A tryptophan near the end of a leucine-rich helix is the most distinctive residue of the binding site on the target, a DUF7884 domain-containing protein from Bacteria candidate phyla. Basic side chains, a second helix and a loop near the N-terminus lie around it. The binder is a 70-residue minibinder that presents two helices to this surface. All structures and outcomes here are computed predictions, and none has been tested experimentally.

Target sequence: MIARLLPSPTAARAAAILREVFSGIQGPLSFRLWDGTGVPLSGDKPLCMVAIKSPEAFLHLIRNPSPYHFAEAYVQGKIDLEGDLFSVMPVANQLEEVRLPLLQKLRLVLSLWRR

Starting binder sequence: SNKKLSKSEIKELEEYFEEYAEMREETKEEIEALKKEGSEESKEEIEALEEALDDINILMREIEEELAQQ

Computed backbone of the complex, before any changes:
């Protein structure tokens, strides 16, 4: 029986991946995951928070990080932006510069998909 | 891409391609099962699975493009 089963990542796992993928991003920004877990990228008090509402939304963003997919997720209601939205624009532009070696990206996505 | 991959890295890409092909088939099977149920509630899940299928295809294409450059 095929599990149905694109396995959802745990929030702890997703938090670790966000820190790895966005380690070079500057700005007073954080993520909040679907179970309430906070993921600060810098500073003690973020000015803006990206709320990722589901494991599916997380997977969508990580498989292909780009300003377009970030905006698409926002329009579809899969993420929310809270606080000073001016602080989010530089992060969105930096998404074009996020680079994972192809093998690392494949490993991360597969581990999230088949767990 | 000018980057040359080692023989072991190329083998890993080929293995990932096969793993992703399995994921693609499993996703297609679930879509088909949901379509046979035919409920209105299944429409949102089918749409989500079709998005996942698109993402799998994109990643598999990336593997093919990288292998072709080696």
């Amino acid at each position: 029986m095929i599990a149905r089963l694109l396995p959802s990542p745990t929030a702890a796992r997703a938090a670790a991946i966000l820190r790895e993928v966005f380690s070079g991003i500057q700005g007073p920004l954080s993520f909040r995951l679907w179970d309430g877990t906070g993921v600060p990228l810098s500073g003690d008090k973020p000015l803006c928070m990206v709320a990722i509402k589901s494991p599916e939304a997380f997977l969508h963003l990580i498989r292909n990080p780009s300003p377009y997919h970030f905006a698409e997720a926002y329009v579809q209601g899969k993420i929310d932006l809270e606080g000073d939205l001016f602080s989010v624009m530089p992060v969105a532009n930096q998404l074009e510069e996020v680079r994972l070696p192809l093998l690392q990206k494949l490993r991360l996505v597969l581990s999230l998909w088949r767990r | 891409s000018n980057k040359k991959l080692s023989k072991s890295e190329i083998k890993e890409l080929e293995e990932y391609f096969e793993e992703y092909a399995e994921m693609r088939e499993e996703t297609k099977e679930e879509i088909e099962a949901l379509k046979k149920e035919g409920s209105e509630e299944s429409k949102e899940e089918i749409e989500a699975l079709e998005e996942a299928l698109d993402d799998i295809n994109i990643l598999m294409r990336e593997i093919e493009e990288e292998l072709a450059q080696q």

Each round is compared with the working design, the best one found up to that point.

## Round 1: Asp55Trp

Asp55, on the binder's second helix, forms a salt bridge with target Arg63. Replacing it with tryptophan is predicted to boost binding, and the substitution enters the working design. Trp55 still touches Arg63 and also reaches target Leu59, Val109 and Trp113. Covering this largely nonpolar patch probably outweighs the lost charge pair.

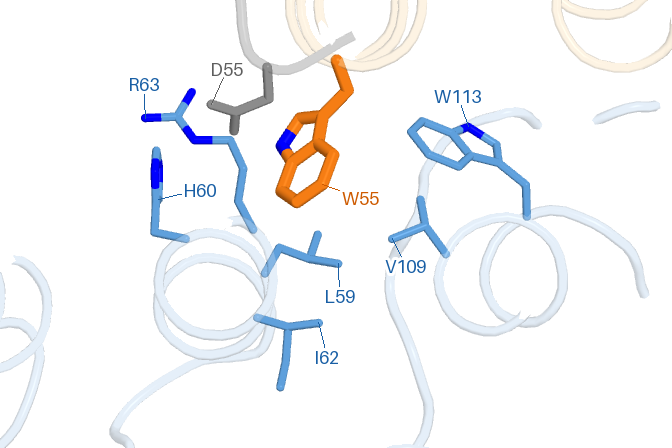
Asp55Trp with target residues including Leu59, Arg63, Val109 and Trp113; close-ups show the old side chain in gray, the new in orange and the target in blue. Each close-up shows one of several predicted models, with close polar atoms joined by dashes; the text follows the consensus of the predictions, so the two can differ.

## Round 2: Glu9Asp + Glu66Leu

Binder Glu9, on the first helix, rests against target Leu103, while Glu66, on the second, meets target Leu102. The pair of substitutions is predicted to be strongly deleterious and is dropped. The model cannot place this variant reliably. Aspartate has less reach and leucine removes a charge, but neither can be blamed individually.

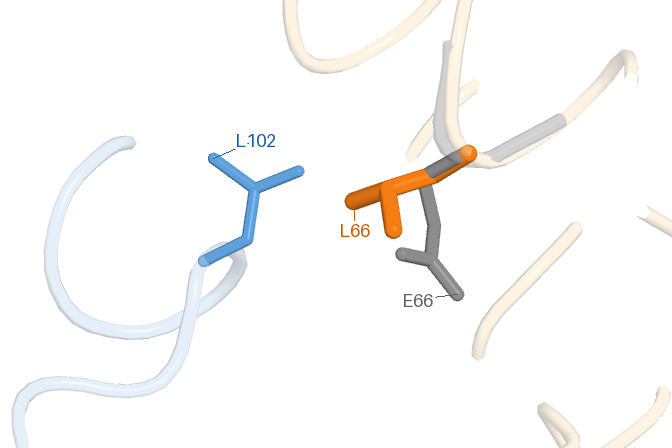
Glu66Leu near target Leu102, with the variant overlaid on the earlier design's pose.

## Round 3: Tyr16Phe

Tyr16, on the binder's first helix, lies across target Leu103, Leu106, Arg107 and Leu110. With phenylalanine here, the design is predicted to bind much more weakly, so tyrosine stays. The new ring touches the same residues, while binder Tyr20 shifts from target Leu110 to Val109. These contacts do not explain why losing the hydroxyl costs so much.

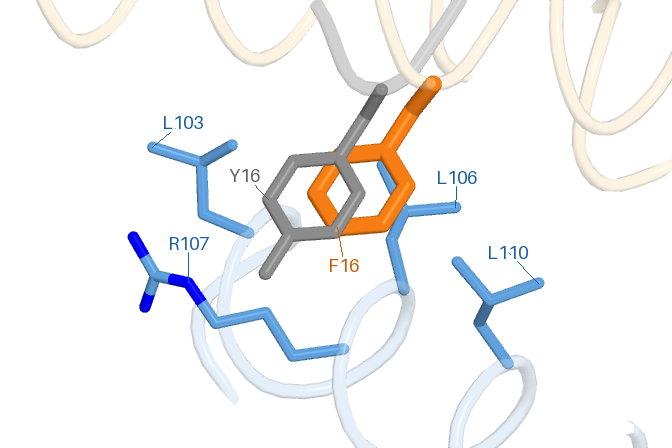
Tyr16Phe beside target Leu103, Leu106, Arg107 and Leu110.

## Round 4: Leu59Ile

Binder Leu59, on the second helix, sits against target Lys105, Leu106 and Val109. Its isomer isoleucine is far inferior by the score and is not kept. No dependable binding pose emerges. Branching closer to the backbone may fit this spot poorly, even though size and hydrophobicity are preserved.

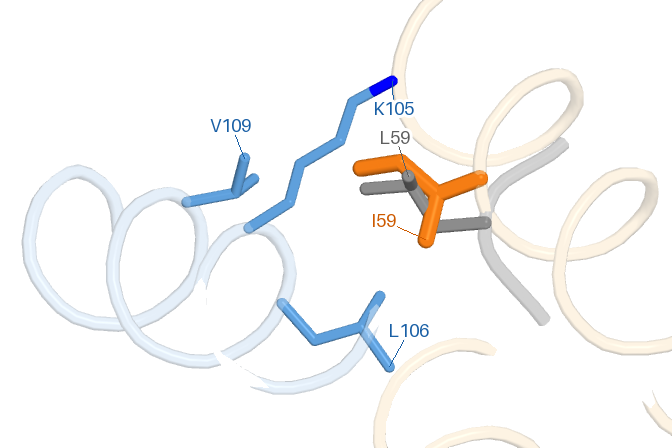
Leu59Ile with target Lys105, Leu106 and Val109.

## Round 5: Thr27His + Ala52Asn

Thr27, on the binder's first helix, has no lasting contact with the target, and Ala52, on the second, touches target Trp113. Together the substitutions are predicted to be beneficial, and both are carried forward.

His27 lies against target Leu5 and Trp113. Asn52 keeps the Trp113 contact and adds hydrogen bonds to that residue and to the backbone of target Pro7, which binder Ala48 and Leu49 now also touch. Engaging the N-terminal loop and the tryptophan together may account for the gain, although this round cannot divide the credit.

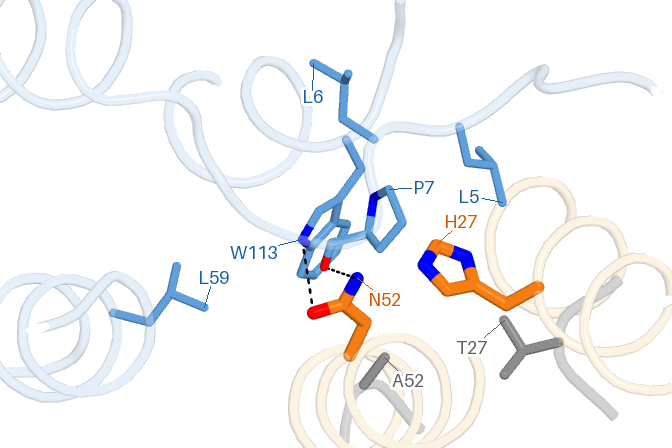
Thr27His + Ala52Asn with target Leu5, Leu6, Pro7, Leu59 and Trp113.

## Round 6: Tyr16Asn

Asparagine replaces the binder ring that spans target Leu103, Leu106, Arg107 and Leu110. This is expected to hurt badly, and the working design stands. The variant's position on the target is uncertain. A short polar amide is probably a poor cover for these leucines.

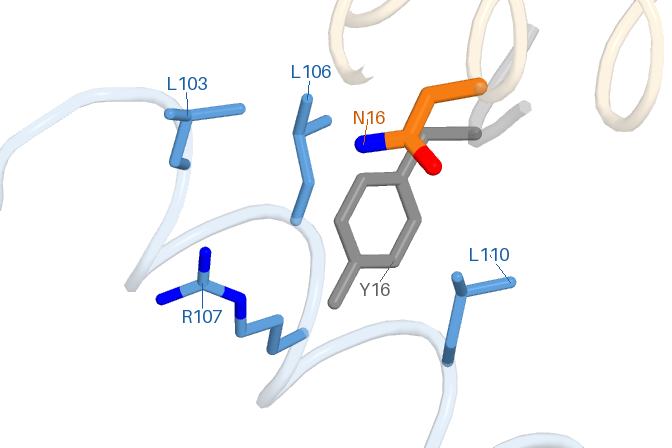
Tyr16Asn next to target Leu103, Leu106, Arg107 and Leu110.

## Round 7: Tyr16Val

Valine offers a small, nonpolar replacement for binder Tyr16 on the same stretch from target Leu103 to Leu110. It is predicted to diminish binding sharply and is discarded. Val16 reaches only Leu106 and Arg107, and new contacts from binder Glu12 to target Leu103 and Arg107 do not appear to compensate. Lost reach may contribute, but the phenylalanine result suggests that coverage alone is insufficient.

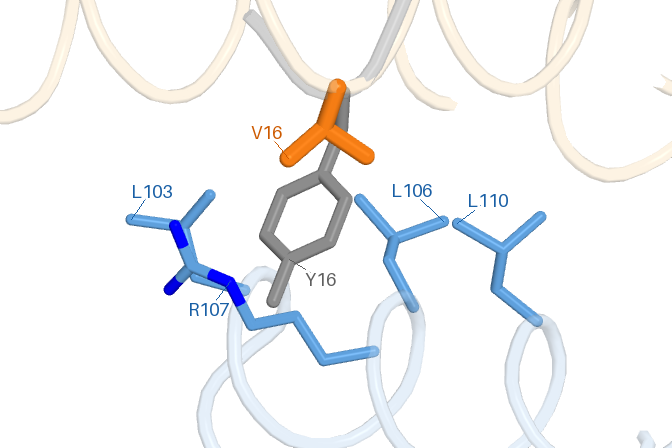
Tyr16Val shown against target Leu103, Leu106, Arg107 and Leu110.

## Round 8: Tyr20Asp

Tyr20, a helical turn further along the binder, contacts target Leu106, Leu110 and Trp113 and hydrogen-bonds to the backbone of those leucines. Aspartate is predicted to be highly deleterious, so Tyr20 remains. The model finds no reliable arrangement for the complex. The substitution likely removes the ring's packing and brings a charge into nonpolar surroundings.

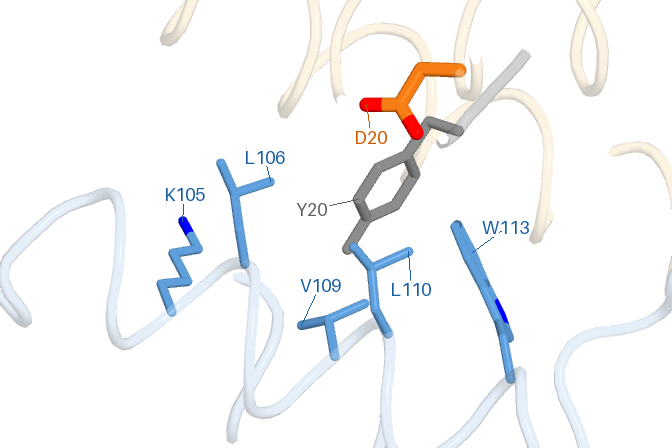
Tyr20Asp with target Lys105, Leu106, Val109, Leu110 and Trp113.

## Round 9: Leu34Tyr

Leu34, late in the binder's first helix, touches target Met1. The tyrosine variant is superior by the score and becomes the working design. Tyr34 makes no persistent contact with the target, although binder Glu30 now meets target Leu5. The contacts offer no clear explanation, and the effect may be indirect.

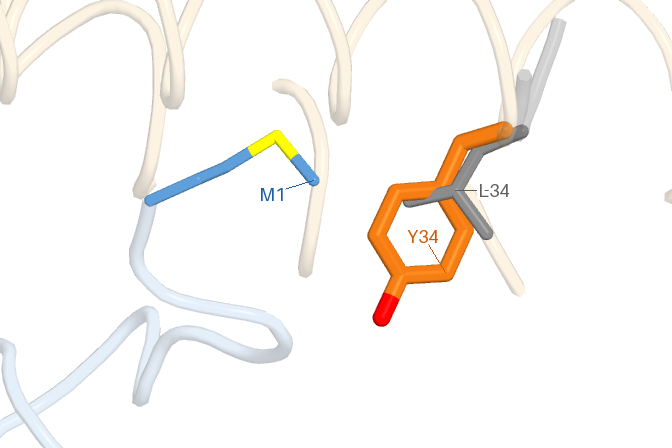
Leu34Tyr and target Met1.

## Round 10: Leu59Arg

Arginine takes the place of binder Leu59 against target Lys105, Leu106 and Val109. The variant is predicted to bind far more weakly and is set aside. Its docking is uncertain. A long, positively charged side chain probably suits neither the nonpolar patch nor the adjacent lysine.

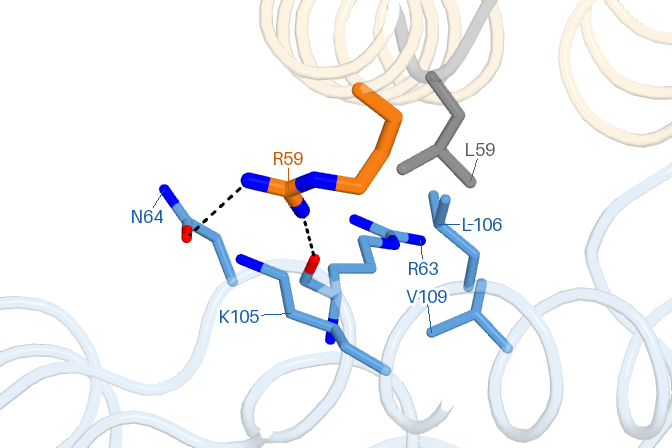
Leu59Arg among target Arg63, Asn64, Lys105, Leu106 and Val109.

## Round 11: Tyr16Ile + Trp55Ala

Binder Tyr16 covers target Leu103, Leu106, Arg107 and Leu110, while Trp55 covers target Leu59, Arg63, Val109 and Trp113. Replacing both is expected to hurt severely, and both aromatics are retained. The model gives no trustworthy pose. Each helix loses a broad contact surface, which plausibly explains the result, but the separate costs are unknown.

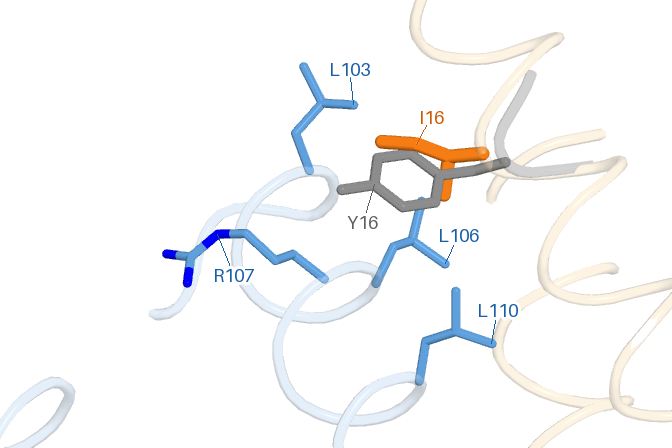
Tyr16Ile near target Leu103, Leu106, Arg107 and Leu110, with the variant overlaid on the earlier design's pose.

## Round 12: Asn52Val

Binder Asn52 lies against target Trp113 and hydrogen-bonds to it and to the Pro7 backbone. Valine is predicted to diminish binding greatly and is not adopted. It still touches Trp113 but forms neither hydrogen bond, and binder Tyr20 and His27 lose contact with that tryptophan. The amide therefore seems to help organize this part of the interface.

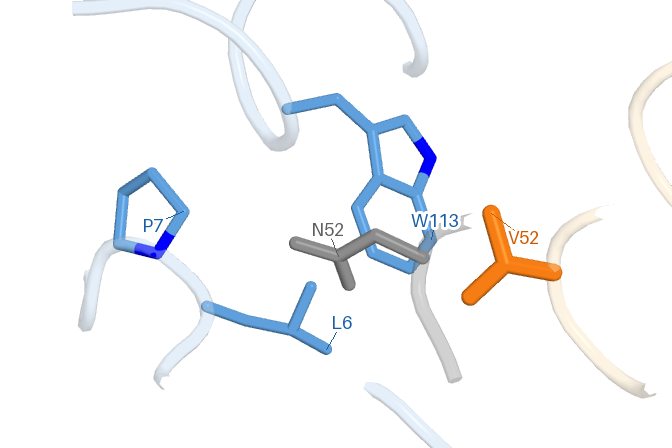
Asn52Val with target Leu6, Pro7 and Trp113.

## Round 13: Met23Asp + Asn52Met

Met23, on the binder's first helix, contacts target Leu5, Leu110, Trp113 and Arg114, and Asn52 links target Pro7 with Trp113. By the score, this double substitution is far inferior, leaving the working design unchanged. The variant cannot be positioned with confidence. A charge among mostly nonpolar neighbors and the loss of the amide could each be responsible.

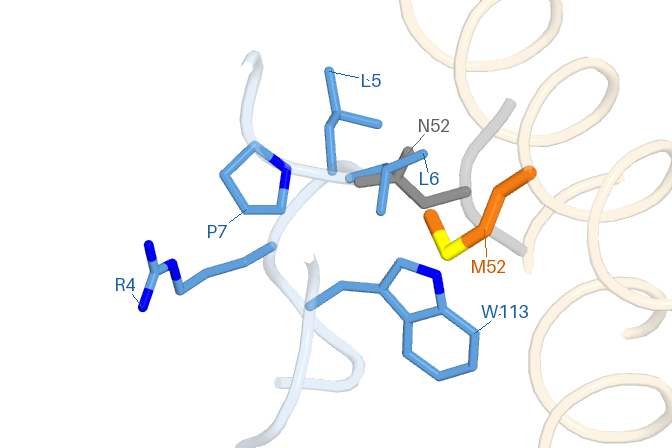
Asn52Met beside target Arg4, Leu5, Leu6, Pro7 and Trp113.

## Round 14: Tyr20Phe

This substitution removes only the hydroxyl from binder Tyr20, which hydrogen-bonds to the target backbone and touches Leu106, Leu110 and Trp113. The change is predicted to be strongly deleterious and is rejected. Phe20 keeps the packing and adds target Val109, but the hydrogen bonding disappears. Binder Met23 and His27 also lose target Leu5, suggesting that the hydroxyl helps hold the first helix in position.

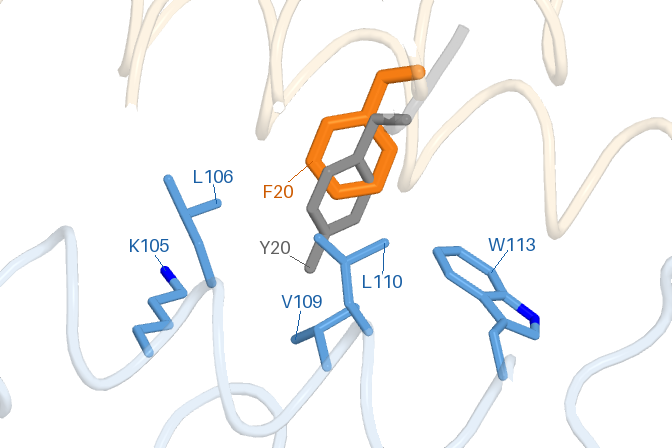
Tyr20Phe against target Lys105, Leu106, Val109, Leu110 and Trp113.

## Round 15: Leu59Ser

Serine replaces binder Leu59 where it meets target Lys105, Leu106 and Val109. Much weaker binding is predicted, and leucine is kept. Ser59 only grazes Leu106 and Val109, probably leaving the patch underfilled. Taken with isoleucine and arginine, this points to a need for both leucine's shape and its nonpolar character.

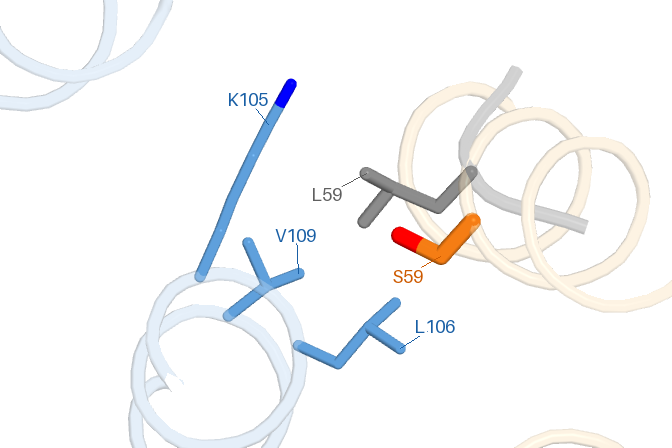
Leu59Ser next to target Lys105, Leu106 and Val109.

## Round 16: Tyr20Leu

Leucine stands in for binder Tyr20, the ring that contacts target Leu106, Leu110 and Trp113 and bonds to the backbone there. The substitution is expected to hurt considerably and is not carried forward. Leu20 touches Leu110 and Trp113 but loses Leu106 and the hydrogen bonding. As with phenylalanine, nonpolar contact alone appears unable to replace tyrosine.

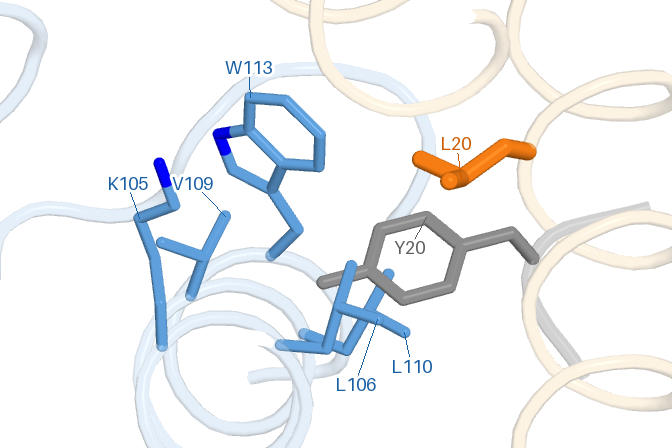
Tyr20Leu with target Lys105, Leu106, Val109, Leu110 and Trp113.

## The final design

The best design overall comes from round 9 and carries Thr27His + Leu34Tyr + Ala52Asn + Asp55Trp. It is predicted to bind much more tightly than the starting design, and its interface is modelled with confidence.

Final binder sequence: SNKKLSKSEIKELEEYFEEYAEMREEHKEEIEAYKKEGSEESKEEIEALEENLDWINILMREIEEELAQQ

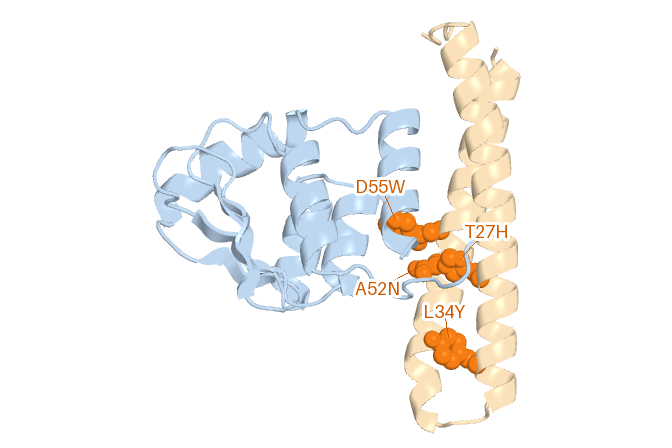
The whole final complex, with the target in pale blue, the binder in pale orange and the side chains that differ from the start as orange spheres.

## What the target wants from a binder

Along the target's leucine-rich helix, the predictions favor tyrosine at binder positions 16 and 20 and leucine at 59. Tyr16 covers target Leu103 to Leu110, Tyr20 combines packing with backbone hydrogen bonding, and binder Leu59 fits against target Leu106 and Val109.

Around target Trp113, they favor a large aromatic at binder position 55 and a hydrogen-bonding amide at 52 that also reaches target Pro7. Binder Met23 and His27 bridge target Trp113 and Leu5, although neither is tested alone. Tyr34 is favored without a direct contact to explain it.

The predictions argue against short polar, charged or smaller aliphatic replacements for the tyrosines, against altering the shape or polarity of binder Leu59, and against making position 52 nonpolar. Even conservative changes are best avoided in this core, since phenylalanine for either tyrosine and isoleucine for the leucine are all predicted to diminish binding greatly.